# Mutating a minibinder against a DUF6924 protein

The starting design is a three-helix minibinder of 68 residues, modelled against a DUF6924 domain-containing protein from Actinomycetota.

Target: MTPLPKPGDLTSLVVRTDFTDDMAWNALKAAIEASDSDSATYVNDPAYARVTVQELVDIADSNTSTYLFLADATTMTEDQRPLLAVDLFGEASRTFRLPPRWYGEISANLCIANLDFADYADATDESGNFRGFGED

Starting design: MELDAEDVVTMLKTGEKPDDMSKEDYIKVLEAAAELFAEAKNYSDETLERRKKVYDRLLKLAKKLEEQ

The binder rests mainly on helices 1 and 3. In helix 1, Ala5, Val8, Val9 and Leu12 cover a largely nonpolar patch formed by target Leu10, Ala108, Asn109 and Ile112. Phe37 in helix 2 and Val54 in helix 3 also meet target Ile112, while three arginines on helix 3 make polar contacts.

All structures and binding changes here are computed predictions, unconfirmed by measurement. Each design is made from, and compared with, the best so far, called the reference. Residues belong to the binder unless marked as the target's.

## A5L + E46H

Ala5 sits against target Ala108 and Asn109, and Glu46 against target Thr66 and Phe89. The variant shows a large predicted loss in affinity. No reliable binding pose emerges. Leucine may be too bulky for the alanine's place, though the histidine could also be responsible.

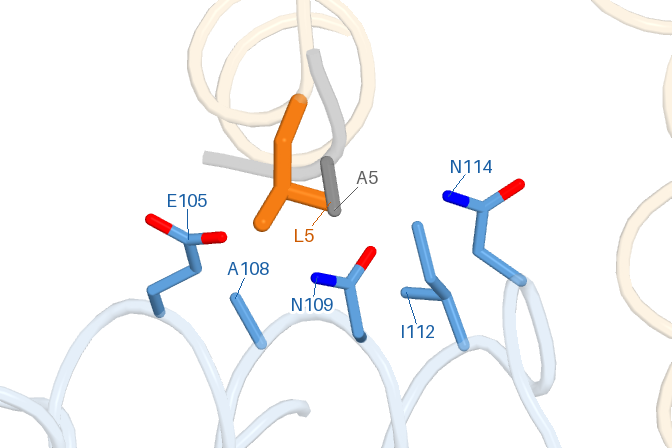
A5L near target Ala108, Asn109 and Ile112, with the old side chain gray, the new one orange and target residues blue. The close-ups each come from a single predicted structure, whose polar contacts are dashed; only those that persist from model to model count as bonds in the text.

## E6L + R57P

Glu6 touches target Gly104 and Glu105 and lies near target Asp36, while Arg57 forms a salt bridge with target Asp9. Predicted binding suffers greatly. The binder cannot be placed with confidence. Proline cannot keep the salt bridge and, lacking a backbone NH, probably disturbs helix 3.

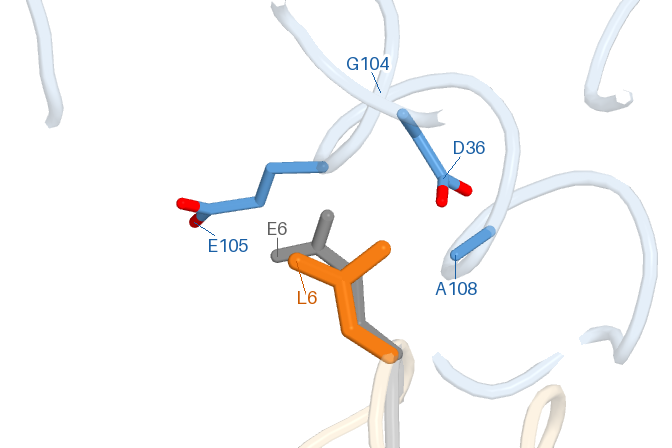
E6L beside target Asp36, Gly104 and Glu105.

## E6R + V54L

Glu6 faces the like charges of target Asp36 and Glu105, and Val54 rests on target Ile112. The computed verdict is detrimental. Arg6 touches target Asp36 and Gly104, and Leu54 still meets target Ile112. However, Lys13 loses its salt bridge to target Asp38, and Phe37 and Arg50 lose contact with target Asn114 and Ala113, respectively. The larger side chains may nudge the binder out of position.

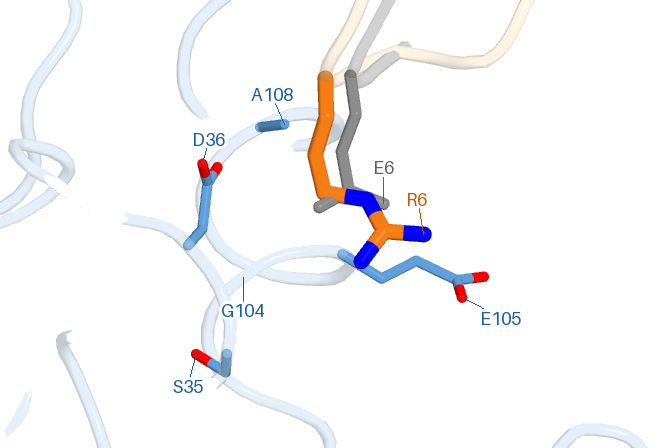
E6R beside target Asp36, Gly104 and Glu105.

## E46Q + R51Q

Glu46 lies against target Thr66 and Phe89, and Arg51 hydrogen-bonds to the backbone of target Ala113. If both become glutamine, the binder is expected to bind far worse. No dependable pose is found. The shorter, neutral Gln51 may be unable to replace the arginine's bond.

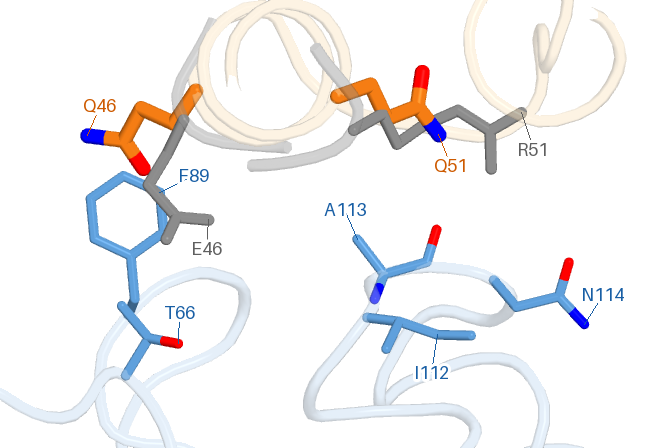
E46Q + R51Q laid onto the reference pose, near target Thr66, Phe89 and Ala113.

## T47M + R51Y

Thr47 only grazes target Ala113 and Asp116, whereas Arg51 both rests on and bonds to that alanine. This design shows a large loss in computed affinity. Its placement is uncertain, but two bulky replacements could fit poorly where the target offers backbone and acidic groups.

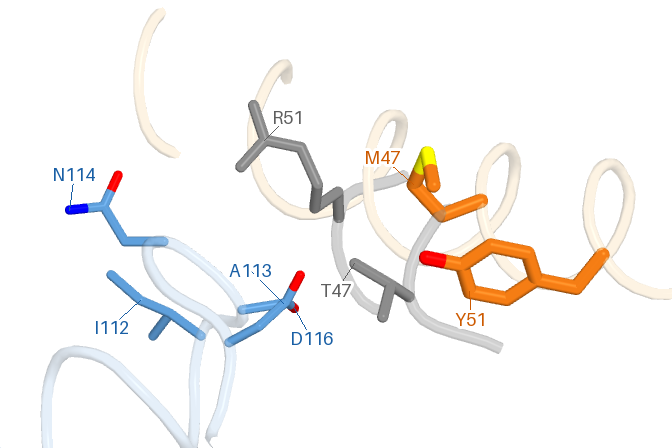
T47M + R51Y laid onto the reference pose, near target Ala113, Asn114 and Asp116.

## V9M + R51F

Val9 nestles against target Leu10 and Ala108, and Arg51 bonds to target Ala113. Modelled binding suffers severely, and no convincing pose remains. The phenylalanine side chain cannot donate a hydrogen bond, and methionine may be too long for the valine's place.

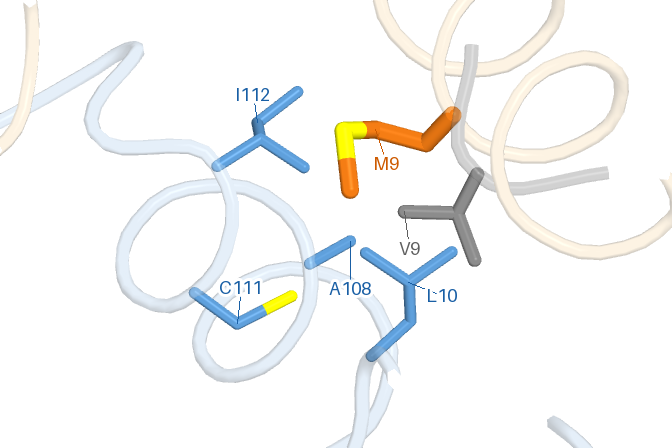
V9M laid onto the reference pose, among target Leu10, Ala108, Cys111 and Ile112.

## A5S + E6D + K13M + R50Q

Ala5 and Glu6 lie along the target helix carrying Glu105 and Ala108. Lys13 pairs with target Asp38, and Arg50 bonds to the backbone of target Leu110. The predicted verdict is strongly detrimental. With no trustworthy pose, the cause is unclear, though removing two positive hydrogen-bond donors from an acidic interface is a plausible one.

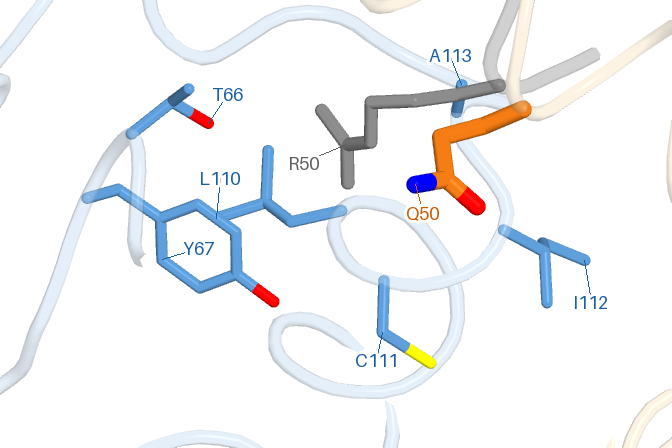
R50Q laid onto the reference pose, near target Thr66, Tyr67 and Leu110.

## R50I + R51Y

Arg50 and Arg51 hold the target backbone at Leu110 and Ala113, respectively. If both are replaced, the binder is predicted to bind far worse. It finds no settled position, perhaps because neither new side chain can reproduce an arginine's reach and hydrogen bonding.

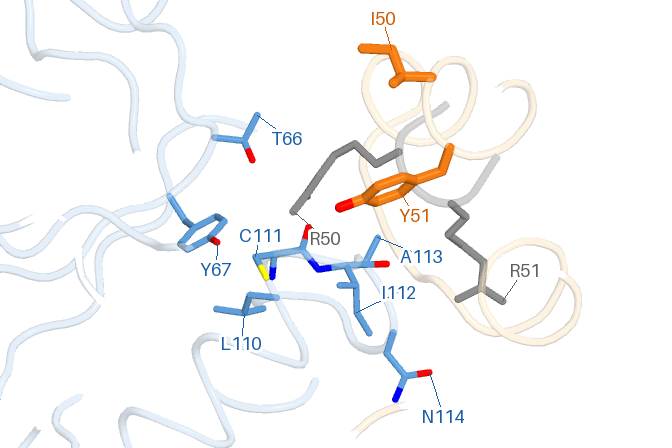
R50I + R51Y laid onto the reference pose, near target Leu110, Ile112 and Ala113.

## A5L + V9L + V54I + R57Y

Ala5 and Val9 flank target Ala108, Val54 meets target Ile112, and Arg57 pairs with target Asp9. The variant shows a large predicted drop in affinity and has no reliable pose. Enlarging three side chains may overfill the interface, and tyrosine cannot form the salt bridge.

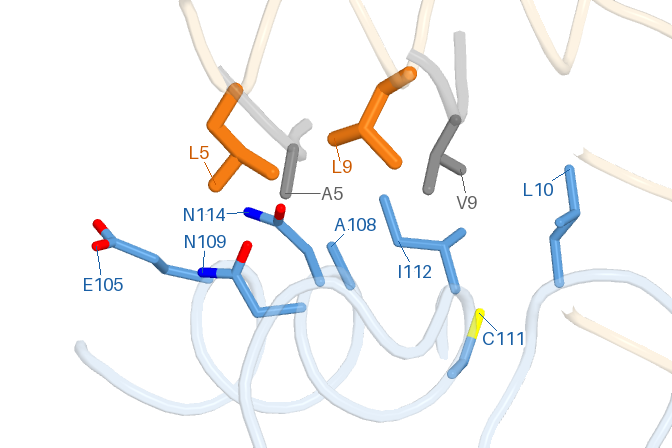
A5L + V9L near target Leu10, Ala108, Asn109 and Ile112.

## L3I + T10K + K13Q + F37L

Leu3 and Thr10 have no lasting target contact. Lys13 pairs with target Asp38, and Phe37 covers target Ile112 and Asn114. Predicted binding improves, and this design becomes the reference.

Gln13 gives up the salt bridge but bonds to the target backbone at both Asp9 and Asp38. Leu37 keeps contact with target Asn114, while Ile3 and Lys10 only brush the target. Elsewhere, Tyr43 gains a hydrogen bond to target Asp119, and Arg50 gains one to target Thr66. The binder seems to settle differently, although no single mutation can take the credit.

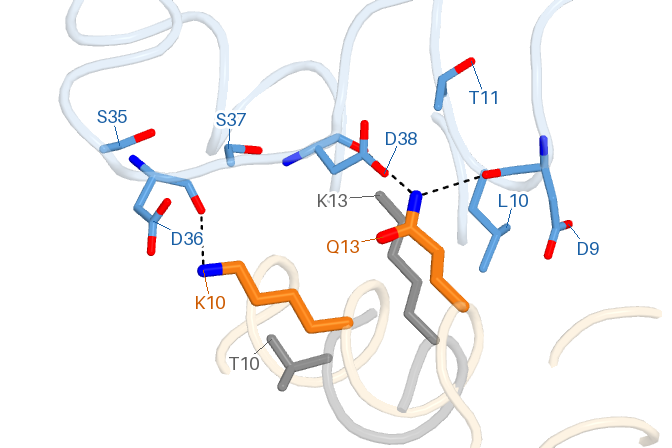
T10K + K13Q near target Asp9, Leu10, Asp36 and Asp38.

## A5S + V9I

Ala5 now touches target Ala108, Asn109 and Ile112, and Val9 touches target Leu10 and Ala108. The computed verdict is strongly detrimental.

Ser5 adds hydrogen bonds to target Asn109 and Asn114, and Ile9 reaches target Cys111 and Ile112. Yet Gln13 loses its bond to target Asp38, Tyr43 its bond to target Asp119, and Leu37 its contact with target Asn114. Slightly larger residues may wedge the surfaces apart, so local gains need to be weighed against the whole interface.

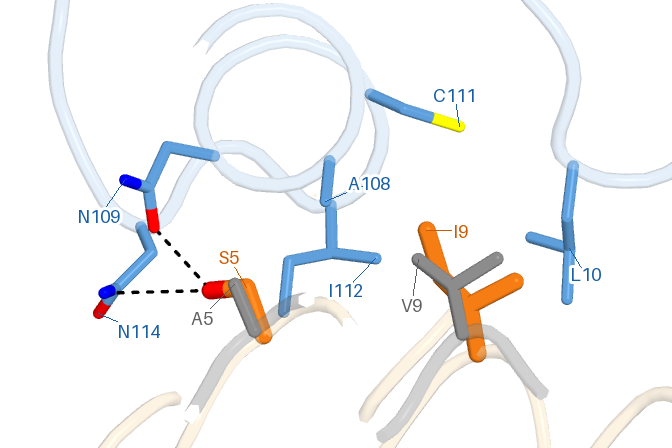
A5S + V9I near target Leu10, Ala108, Asn109 and Asn114.

## S44N + T47Y + R50N + R57Y

Ser44 grazes target Asp116, to which Thr47 now hydrogen-bonds. Arg50 bonds to target Thr66 and Leu110, and Arg57 pairs with target Asp9. With these mutations, the binder is expected to bind far worse. No clear pose emerges, probably because several polar links along helix 3 are disturbed at once.

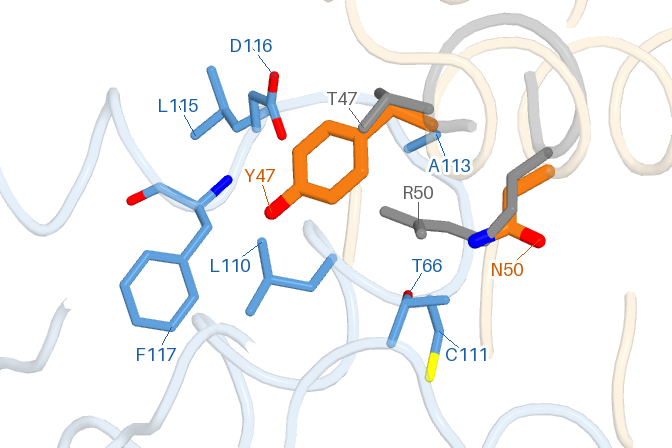
T47Y + R50N laid onto the reference pose, near target Thr66, Leu110 and Asp116.

## L36Q + L37H

Leu36 lightly touches target Asn114, and Leu37 rests against it. The variant shows a predicted loss in affinity. His37 adds a bond to the backbone of target Ile112, but Tyr43 loses its bond to target Asp119, and Thr47 loses its hold on target Asp116. The new bond apparently fails to repay those losses.

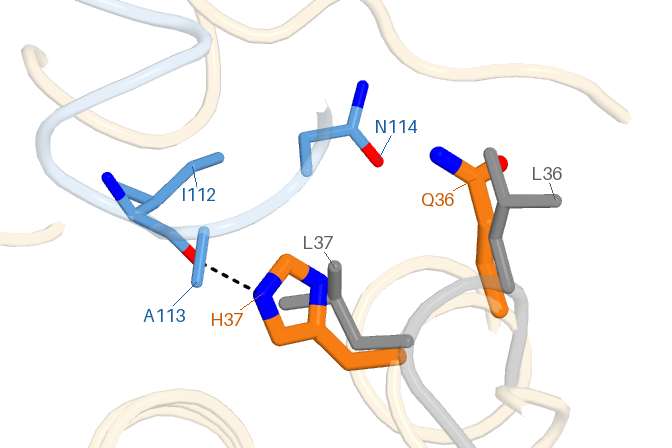
L36Q + L37H beside target Ile112, Ala113 and Asn114.

## E6V + D45P

Glu6 touches target Gly104, Glu105 and Ala108, while Asp45 makes no steady contact. Modelled binding improves, and this design becomes the reference.

Val6 rests on target Ala108, and Pro45 has no steady partner. Lys10 gains a salt bridge to target Asp36, Tyr43 bonds to the backbone of target Asn114, and Thr47 meets target Ala113. Removing two negative charges probably eases repulsion from the acidic target, and proline may suit the start of helix 3. Earlier designs with Leu6 or Arg6 fare worse alongside other mutations, so removing Glu6 is no guarantee.

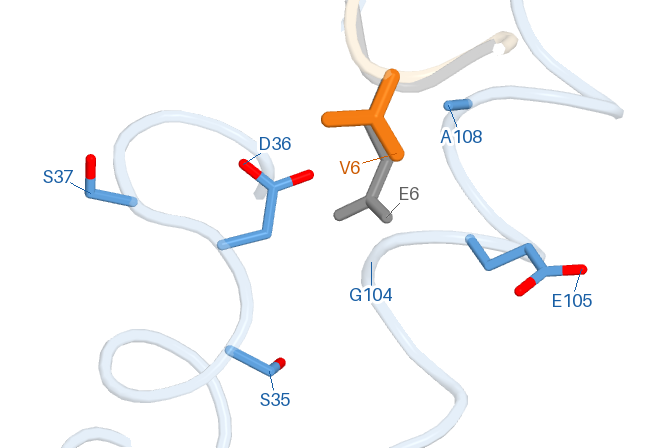
E6V beside target Asp36, Glu105 and Ala108.

## V29F + E46D

Val29 has no lasting target contact, and Glu46 lies against target Thr66 and Phe89. The predicted verdict is beneficial, and both mutations pass into the reference.

Asp46 keeps those contacts and adds a hydrogen bond to target Thr66, despite the nearby negative charge of target Asp87. Ser44 now bonds to target Asp116, and Arg50 trades contact with target Ala113 for target Tyr67. The shorter acid may seat helix 3 better, though Phe29, still without a target partner, could contribute through the fold.

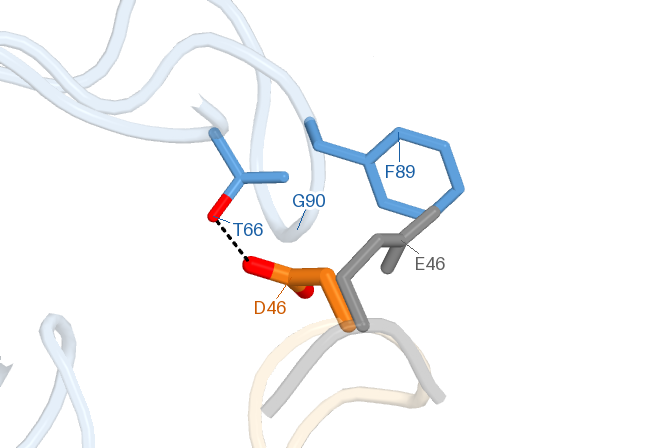
E46D beside target Thr66, Phe89 and Gly90.

## Q13K + K41D

Gln13 bonds to the target backbone at Asp9 and Asp38, while Lys41 has no steady contact. Predicted binding suffers greatly.

Lys13 keeps those bonds and adds one to target Leu10. However, Lys10 loses its salt bridge, and Tyr43 loses contacts with target Asn114 and Leu115. Lys13 may repel Lys10, or Asp41 may be unfavorable near an acidic target. Contacts at the mutated positions do not explain the size of the loss.

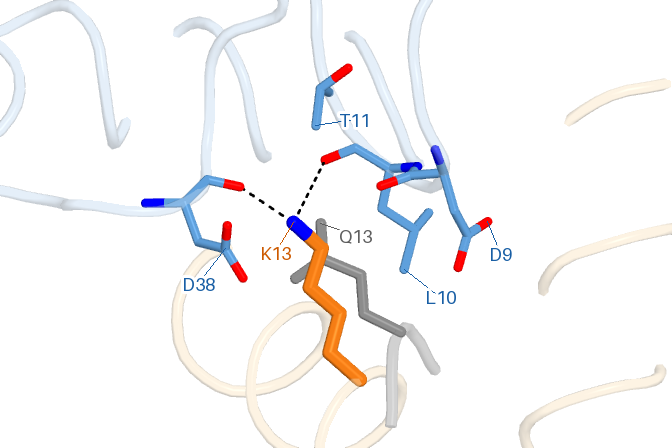
Q13K near target Asp9, Leu10 and Asp38.

## V9T + L37V + R50N + R57S

Val9 meets target Leu10 and Ala108, and Leu37 meets target Asn114. Arg50 bonds to target Thr66 and Leu110, and Arg57 pairs with target Asp9. The variant shows a large loss in computed affinity and cannot be placed reliably. Threonine brings a hydroxyl to a nonpolar patch, and Asn50 and Ser57 probably fall short of the arginines' partners.

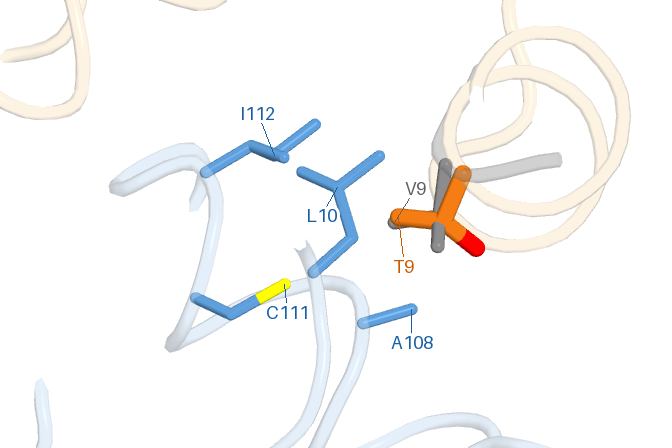
V9T laid onto the reference pose, among target Leu10, Ala108, Cys111 and Ile112.

## L3I + E6V + T10K + K13Q + V29F + F37L + D45P + E46D

The best design carries these eight mutations and is predicted to bind far better than the start, with a confidently modelled interface.

Final design: MEIDAVDVVKMLQTGEKPDDMSKEDYIKFLEAAAELLAEAKNYSPDTLERRKKVYDRLLKLAKKLEEQ

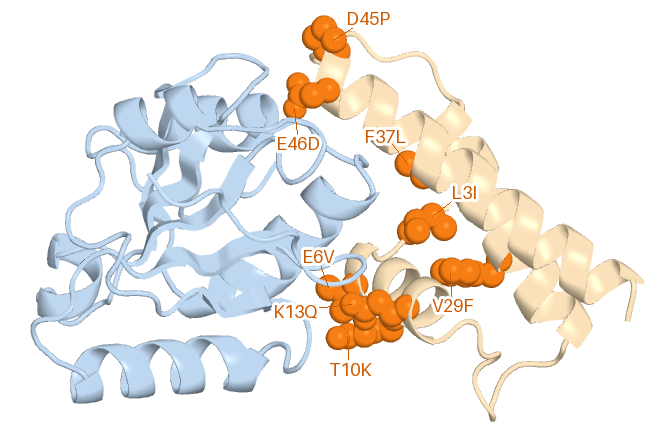
The final complex, with the target pale blue, the binder pale orange and side chains that differ from the start as orange spheres.

Because the mutations come in groups, preferences at single positions are inferences. The predictions favor a closely fitted nonpolar center, with Ala5, Val6, Val8, Val9, Leu12 and Val54 covering target Leu10, Ala108 and Ile112, and Leu37 against target Asn114. Every design that alters Ala5 or Val9 fares far worse.

Around this center, they favor long, positive side chains: Arg50 and Arg51 for the target backbone at Leu110 and Ala113, and Arg57 and Lys10 for target Asp9 and Asp36. Neutral Gln13 supplies backbone bonds, the short Asp46 suits target Thr66, and the hydroxyl-bearing Tyr43, Ser44 and Thr47 suit target Asp116 and Asp119.

The predictions argue against extra bulk or polarity at positions 5 and 9, an acid at position 6, and replacing Arg50, Arg51 or Arg57. They also disfavor mutations that gain a local contact at the expense of the surrounding polar links.